# Fitting a minibinder to the helices of MobC

The site on MobC, a plasmid mobilization relaxosome protein, posed a problem of fit: a long, largely hydrophobic helical surface, edged with polar and charged groups, had to be covered by two helices of a 69-residue minibinder. Structures and outcomes alike were computed, each effect coming from a comparison of predicted interfaces rather than from measurement.

Target sequence: MAERKRAIQLKFYVTEQERTLIEEKMKLLQTDNLGAYLRKMAIDGYIIQLDYTAVKEQTAEIQKVGVNVNQIAKRVNSTGNAYKEDLEEIKGALDKIWQLQRYTLSKLR

Starting binder: SEELLEIAKRGIEIYKFLYEQGLYPQMEVIRNILILVFRIMGVSPEEIEKASTPEEVIEAMERLYNENQ

Predicted structure:
Amino acid sequence: MAERKRAIQLKFYVTEQERTLIEEKMKLLQTDNLGAYLRKMAIDGYIIQLDYTAVKEQTAEIQKVGVNVNQIAKRVNSTGNAYKEDLEEIKGALDKIWQLQRYTLSKLR
Amino acid sequence: SEELLEIAKRGIEIYKFLYEQGLYPQMEVIRNILILVFRIMGVSPEEIEKASTPEEVIEAMERLYNENQ
């Protein structure tokens, strides 16, 4: 029987950078068969279940902390002075970073 | 001041912890906090600013902390 073992076509778009990254990984495995590579990764690859909402929230919180630190730094650089409230904000930033790491580690376990 | 040194010590400890657990994006924020803290203390943060690896950052932070306590 001269039948087609794979009768279903999957189509999707990639960016130029994504194409380059895929080609680089295929070179590590010494293959030039894109279909075989993609089937292997999609079927036999591990599924890592991440809480994507939590990752997005953590990214936003880290960005807020970074912005606040930069605002304090700009004022201190221009005036030579830091207020007591600035010190409390700096301490709070450290505590926030610590709490975010504990939360991230608990989600990966 | 004593409060600023306590903040610096706490920051160094968290930076080292993050490094031991893997290179997390939060390490750059902590580096900037330490730069700011030493500037507030009147201590040049240049050693931290020119460090190019996490190990060099830790060494610079610890040297500045030890020299100013």
């Amino acid at each position: 029987m001269a039948e087609r073992k794979r009768a279903i076509q999957l189509k999707f778009y990639v960016t130029e950078q994504e194409r380059t990254l895929i080609e680089e990984k295929m070179k590590l495995l010494q293959t030039d068969n894109l279909g075989a590579y993609l089937r292997k990764m999609a079927i036999d690859g591990y599924i890592i279940q991440l809480d994507y909402t939590a990752v997005k929230e953590q990214t936003a919180e880290i960005q807020k902390v970074g912005v606040n630190v930069n605002q304090i730094a700009k004022r201190v650089n221009s005036t030579g002075n830091a207020y007591k409230e600035d010190l409390e904000e700096i301490k709070g930033a450290l505590d926030k970073i610590w709490q975010l790491q504990r939360y991230t580690l608990s989600k990966l376990r | 001041s004593e409060e600023l040194l306590e903040i610096a010590k706490r920051g160094i400890e968290i930076y080292k912890f993050l490094y031991e657990q893997g290179l997390y994006p939060q390490m750059e924020v902590i580096r900037n906090i330490l730069i700011l803290v030493f500037r507030i203390m009147g201590v040049s943060p240049e050693e931290i600013e020119k460090a190019s690896t996490p190990e060099e950052v830790i060494e610079a932070m610890e040297r500045l902390y030890n020299e100013n306590q």

Each round edited the template, the best design so far. Residues mentioned up to position 40 are the binder's, and those from 58 onward are the target's.

## Round 1: leucine 36 to isoleucine

Leu36, on the binder's second helix, nestled among the target's Ile72, Ala73, Val76 and Ile90. With isoleucine there, the predicted strength of binding shrank sharply. Only the Ala73 contact survived, probably because branching nearer the backbone suited this hollow poorly.

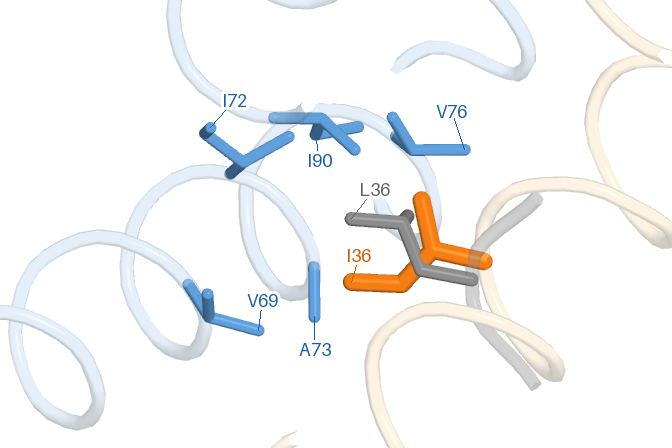
Leucine 36 to isoleucine near Ile72, Ala73, Val76 and Ile90, with the old side chain gray, the new orange and target residues blue. Throughout, dashed lines are the polar contacts of just the one model drawn; the text counts only contacts that most of the models share.

## Round 2: isoleucine 33 to phenylalanine, leucine 36 to alanine

Ile33 lay against Val69 and Leu94, a turn from Leu36 and its hollow. Modelled binding was greatly diminished by the pair, and no reliable pose emerged. Alanine plausibly left a cavity, though either edit could have been responsible.

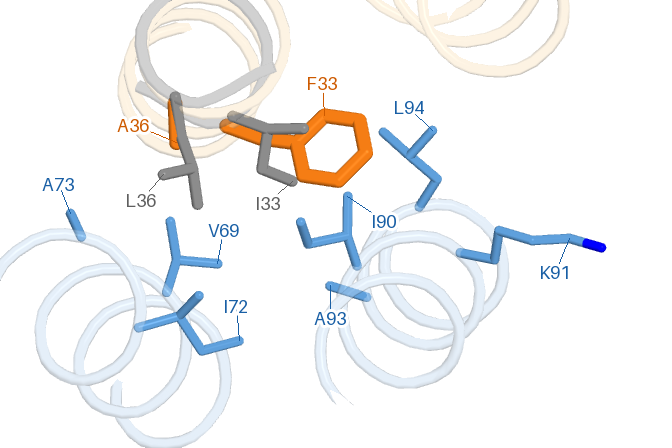
Isoleucine 33 to phenylalanine and leucine 36 to alanine, overlaid on the earlier pose near Val69, Ile72 and Leu94.

## Round 3: isoleucine 14 to phenylalanine, isoleucine 40 to serine

Ile14, on the first helix, touched Leu94 and Trp98, while Ile40, on the second, covered Val76 and Ala82. The model expected binding to fall steeply and could not place the variant confidently. Crowding at 14 or lost hydrophobic surface at 40 might explain this.

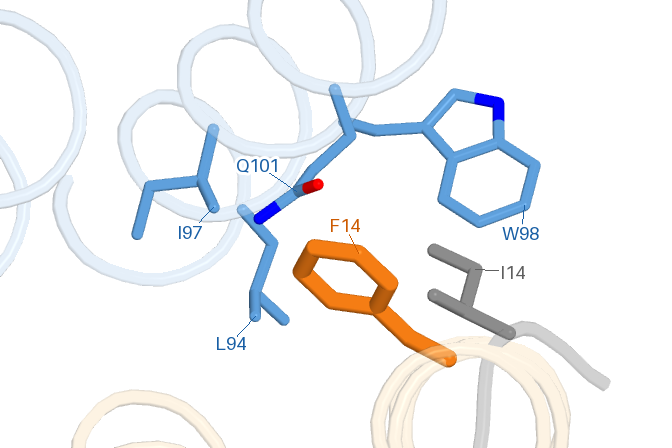
Isoleucine 14 to phenylalanine near Leu94 and Trp98.

## Round 4: leucine 4 to methionine, isoleucine 33 to phenylalanine

Leu4, early in the first helix, rested on Leu87, and Ile33 on Val69 and Leu94. Predicted affinity went far down. Without a trustworthy pose, the cause remained open, although the ring at 33 had now appeared in two poor variants.

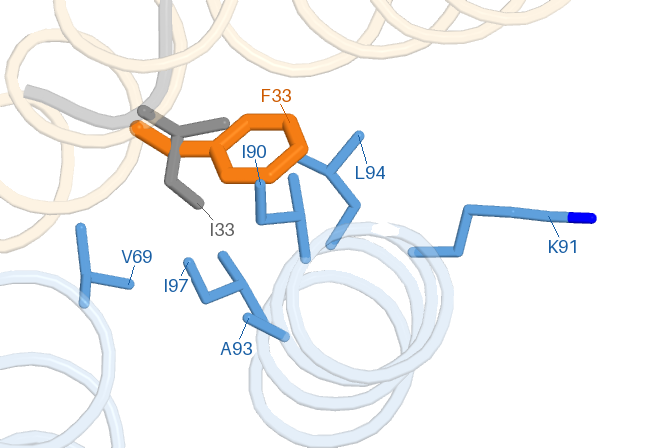
Isoleucine 33 to phenylalanine, overlaid on the earlier pose near Val69 and Leu94.

## Round 5: arginine 10 to asparagine

Arg10 leaned from the first helix onto Leu94. For the asparagine variant, the computed strength of binding dropped heavily. The shorter side chain only grazed Leu94, but that alone hardly explained so large a loss.

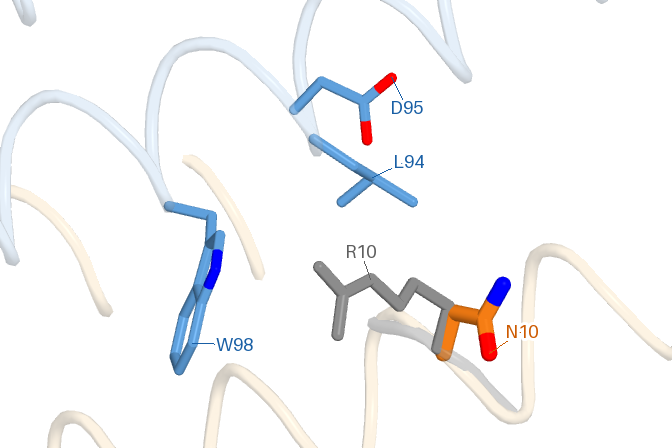
Arginine 10 to asparagine near Leu94, Asp95 and Trp98.

## Round 6: glutamate 3 to alanine

Glu3 sat near the like charge of the target's Glu88. Predicted binding was plainly diminished by the edit. Ala3 made no lasting contact, and the binder's Leu23 newly met Gln101. Removing a repulsion would ordinarily help, so the contacts left this unexplained.

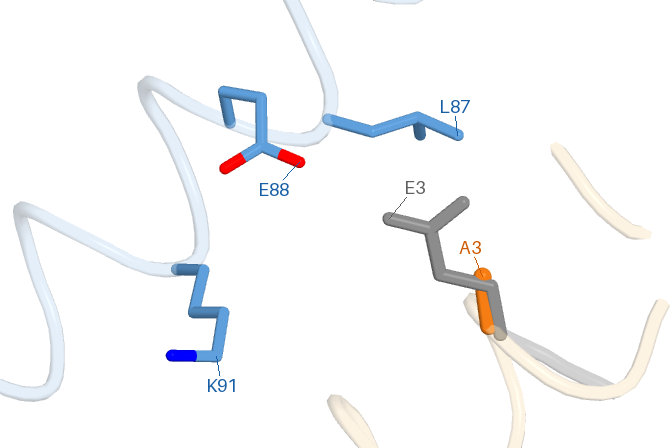
Glutamate 3 to alanine near Glu88 and Lys91.

## Round 7: arginine 10 to serine, valine 29 to methionine, leucine 36 to phenylalanine

Arg10 touched Leu94, Val29 on the second helix met Gly66 and Ile97, and Leu36 filled its hollow. The model expected binding to fall a long way and offered no dependable pose. Two of these positions had already proved sensitive, so no single edit could be blamed.

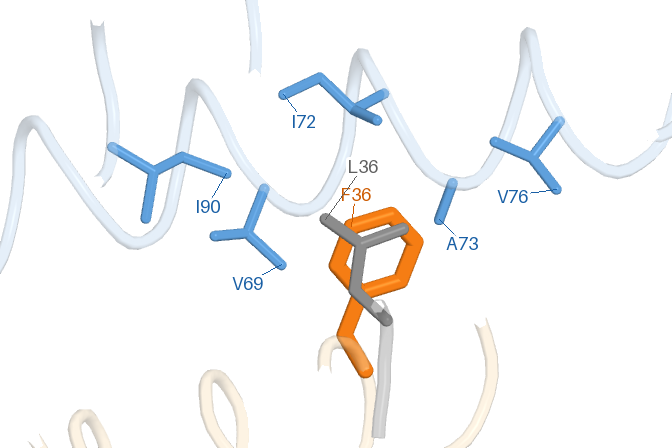
Leucine 36 to phenylalanine near Ile72, Ala73, Val76 and Ile90.

## Round 8: leucine 36 to glutamine

A polar amide replaced the leucine among Ile72, Ala73, Val76 and Ile90. Predicted affinity went down sharply. Gln36 kept only Ala73 and the binder shifted, with Val29 leaving Gly66 and Ile97 for Ile62. The hollow likely offered an amide nothing in exchange for its water.

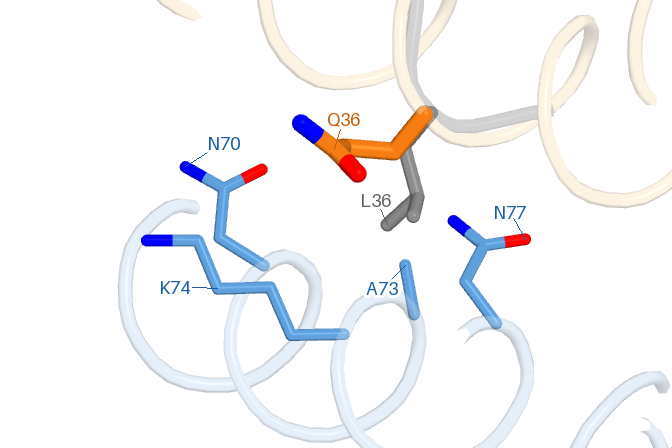
Leucine 36 to glutamine near Ala73 and Asn77, with the old binder overlaid on the new pose.

## Round 9: phenylalanine 17 to tyrosine, valine 29 to glutamate, isoleucine 30 to leucine

Phe17, on the first helix, covered Trp98 and Leu105; Val29 touched Gly66 and, like Ile30, Ile97. The modelled strength of binding shrank greatly, leaving the pose uncertain. Burying a charge at 29 was a plausible cause, though untested alone.

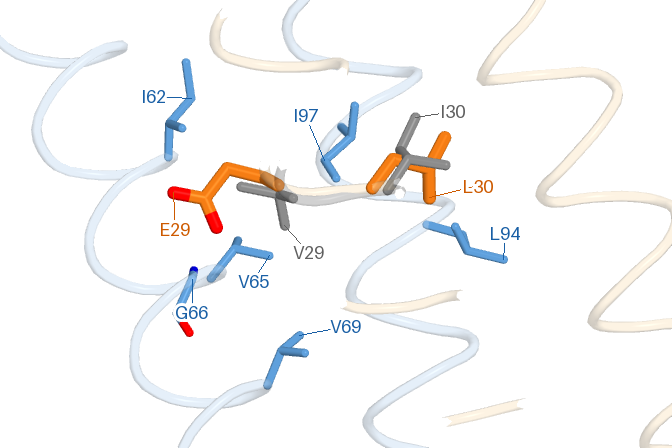
Valine 29 to glutamate and isoleucine 30 to leucine, overlaid on the earlier pose near Gly66 and Ile97.

## Round 10: isoleucine 30 to proline, leucine 36 to methionine

Ile30 rested on Ile97, and Leu36 in its hollow. Computed binding was severely diminished, with no convincing placement. Proline may have distorted the second helix, so methionine could not be judged separately.

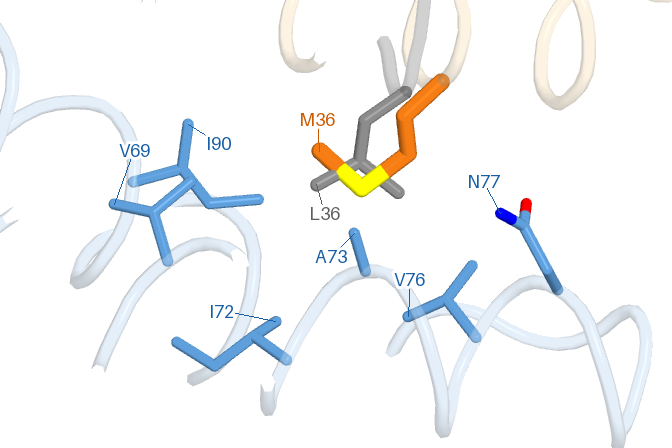
Leucine 36 to methionine near Ile72, Val76 and Ile90.

## Round 11: leucine 18 to proline, leucine 23 to methionine

Leu18, late in the first helix, touched Gln101; Leu23, in the following loop, had no consistent partner. The model expected binding to rise clearly, and this became the template. Pro18 kept Gln101, Met23 reached Leu105, and the binder's Gln26 and Val29 gained packing against Gln101 and Val65, respectively. The two edits may together have reseated this end of the binder.

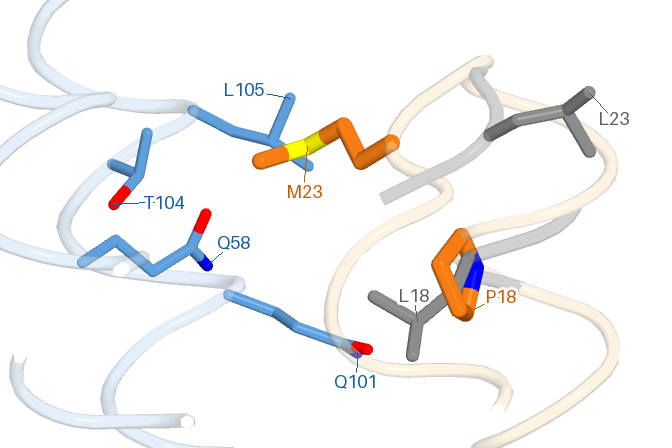
Leucine 18 to proline and leucine 23 to methionine near Gln101 and Leu105, with the old binder overlaid on the new pose.

## Round 12: isoleucine 14 to leucine

Ile14 lay against Leu94 and Trp98. Predicted affinity went up plainly, and the edit was carried forward. Leu14 kept both partners and added a backbone hydrogen bond to Gln101, while Pro18 lost that residue and Val29 traded Ile97 for Ile62. Moving the branch outward probably let the helix settle more favorably.

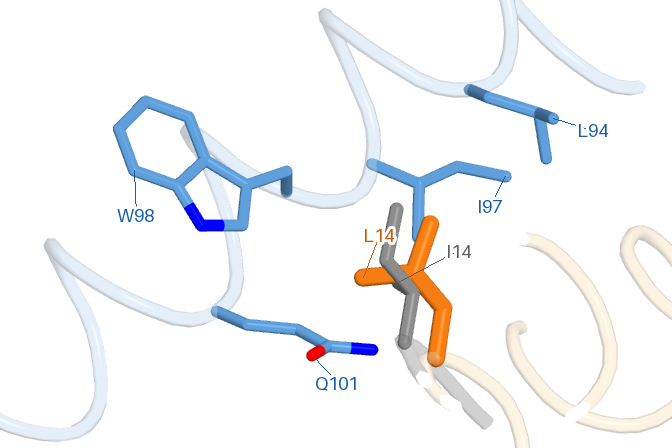
Isoleucine 14 to leucine near Leu94, Trp98 and Gln101.

## Round 13: isoleucine 7 to tyrosine, lysine 9 to arginine, arginine 31 to lysine

Ile7, on the first helix, touched Lys91, whereas Lys9 and Arg31 had no regular partners. The predicted strength of binding grew clearly, and all three edits entered the template. Tyr7 spanned Leu87, Ile90, Lys91 and Leu94, and Leu14 gained Ile97, although Glu3 lost both its repulsion with Glu88 and a salt bridge to Lys91. Arg9 and Lys31 stayed clear of the target, making the broad ring the likeliest contributor, though it was never isolated.

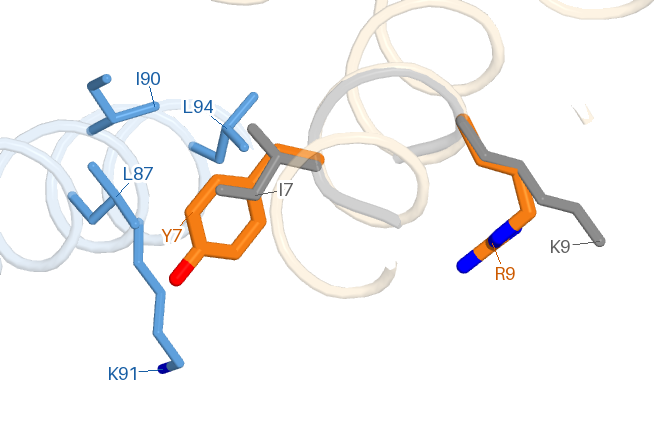
Isoleucine 7 to tyrosine and lysine 9 to arginine, with target Leu87, Ile90, Lys91 and Leu94.

## Round 14: isoleucine 33 to phenylalanine

This edit, at the contact with Val69 and Leu94, now came alone. Modelled binding was plainly diminished by it. Phe33 added Ile90, but Tyr7 lost Leu87, and Gln26 lost Ile97 and its hydrogen bond to Gln101. The ring seemed to wedge neighboring contacts apart.

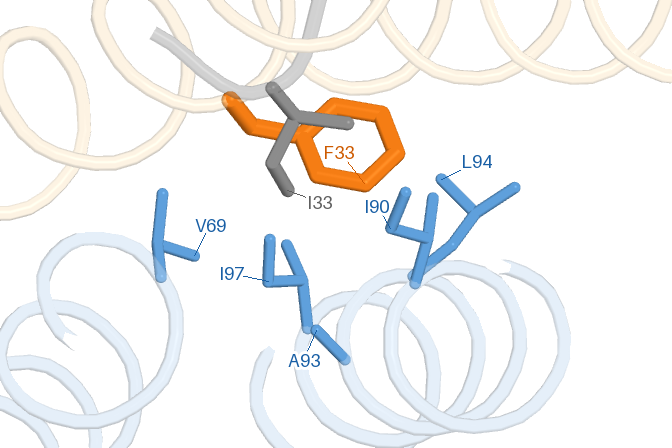
Isoleucine 33 to phenylalanine near Val69, Ile90 and Leu94.

## Round 15: tyrosine 7 to leucine, arginine 10 to methionine, glutamate 20 to leucine

Tyr7 covered its patch from Leu87 to Leu94, and Glu20 had no steady partner. Arg10, close to the like-charged Lys91, touched Leu94 and by now formed a salt bridge with Asp95. The model expected binding to fall drastically. Leu7 lost Leu94, Met10 kept only Leu94, and Leu20 met Gln101, while Leu14's hydrogen bond disappeared. Several losses may have combined.

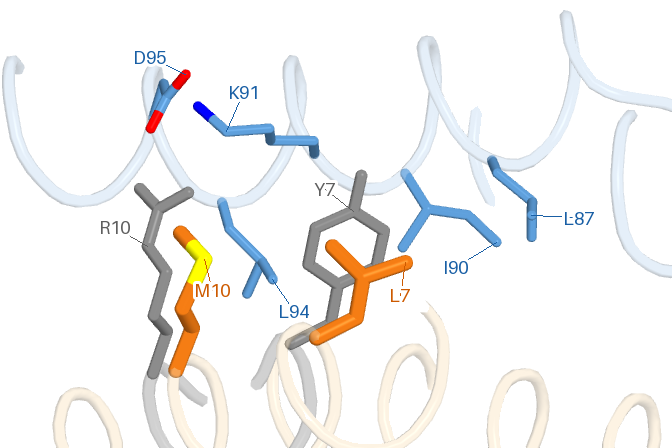
Tyrosine 7 to leucine and arginine 10 to methionine near Lys91, Leu94 and Asp95.

## Round 16: glutamine 21 to leucine

Gln21, at the first helix's end, made no sustained contact. Predicted affinity stayed about the same, and the template stood. Leu21 merely brushed Leu108, probably burying too little to matter.

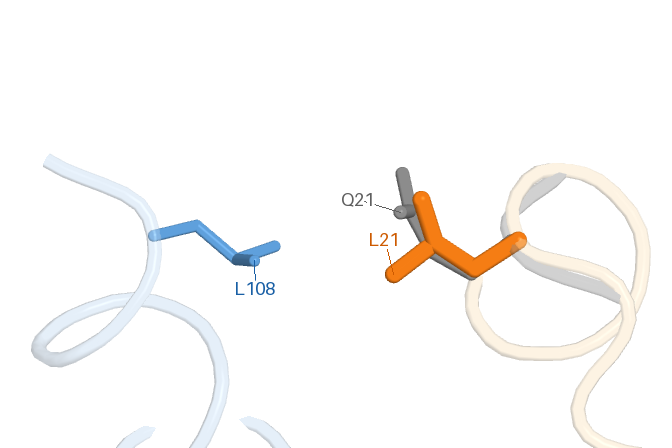
Glutamine 21 to leucine near Leu108, with the old binder overlaid on the new pose.

## Round 17: arginine 10 to glutamine

Arg10 touched Leu94 and paired with Asp95, near Lys91. The computed strength of binding persisted roughly unchanged, so arginine stayed. Gln10 scarcely reached Leu94; losing the repulsion perhaps offset losing the salt bridge. Asparagine had made similarly faint contact and fared much worse, but on a different template.

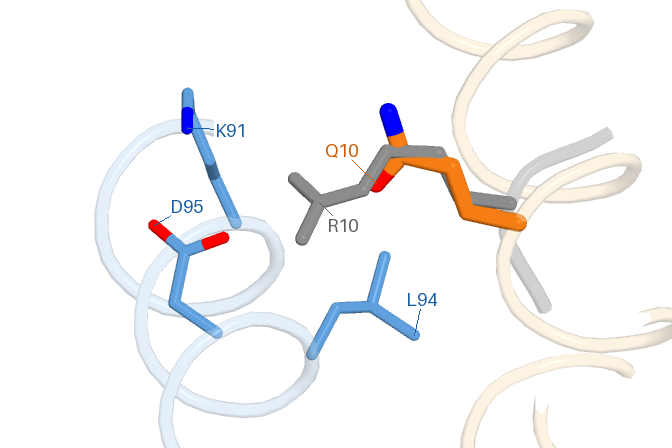
Arginine 10 to glutamine near Lys91, Leu94 and Asp95.

## Round 18: leucine 4 to methionine, isoleucine 33 to phenylalanine

The pair returned on the newer template, where Leu4 still touched Leu87, and Ile33 touched Val69 and Leu94. Predicted binding was clearly diminished. Met4 kept Leu87 and Phe33 added Ile90 and Ala93, but Tyr7 again lost Leu87 and Gln26 lost Ile97. The resemblance to round 14 pointed to the ring.

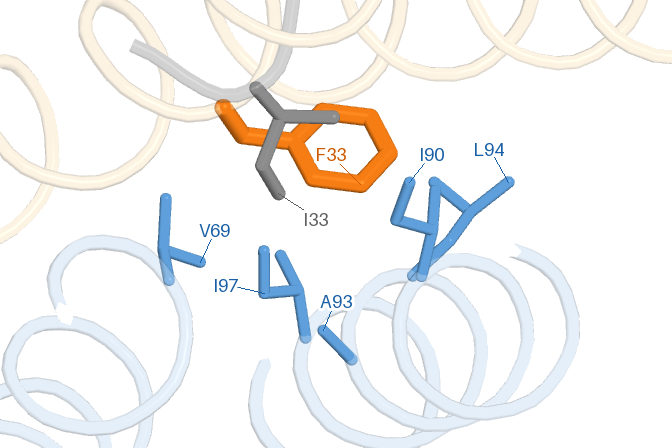
Isoleucine 33 to phenylalanine near Val69, Ile90, Ala93 and Leu94.

## The final design and what the target favors

The best design, from round 13, carried the edits of rounds 11 to 13. It had a confidently modelled interface and was predicted to bind far better than the start.

Final binder: SEELLEYARRGIELYKFPYEQGMYPQMEVIKNILILVFRIMGVSPEEIEKASTPEEVIEAMERLYNENQ

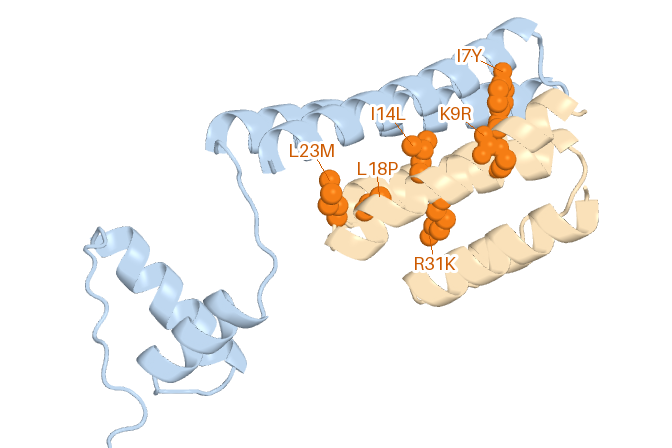
The final complex, with the target pale blue, the binder pale orange and side chains differing from the start as orange spheres.

On the binder's second helix, the predictions favored aliphatic side chains of closely matched shape: leucine at 36 among Ile72, Ala73, Val76 and Ile90, and isoleucine at 33 against Val69 and Leu94. Val29, Ile30 and Ile40 extended this strip, though none was tested alone, and Gln26 supplied a hydrogen bond to Gln101.

On the first helix, they favored leucine at 14 against Leu94, Ile97 and Trp98 and, less certainly, tyrosine at 7, with Leu4 and Phe17 covering either end. Position 10 accepted arginine or glutamine. Pro18 and Met23 were supported only as a pair, with Met23 ending up against Gln58.

The predictions argued against isoleucine or glutamine at 36, phenylalanine at 33 and, on the starting template, asparagine at 10 or alanine at 3. Added bulk appeared useful only where it left the neighboring contacts largely intact.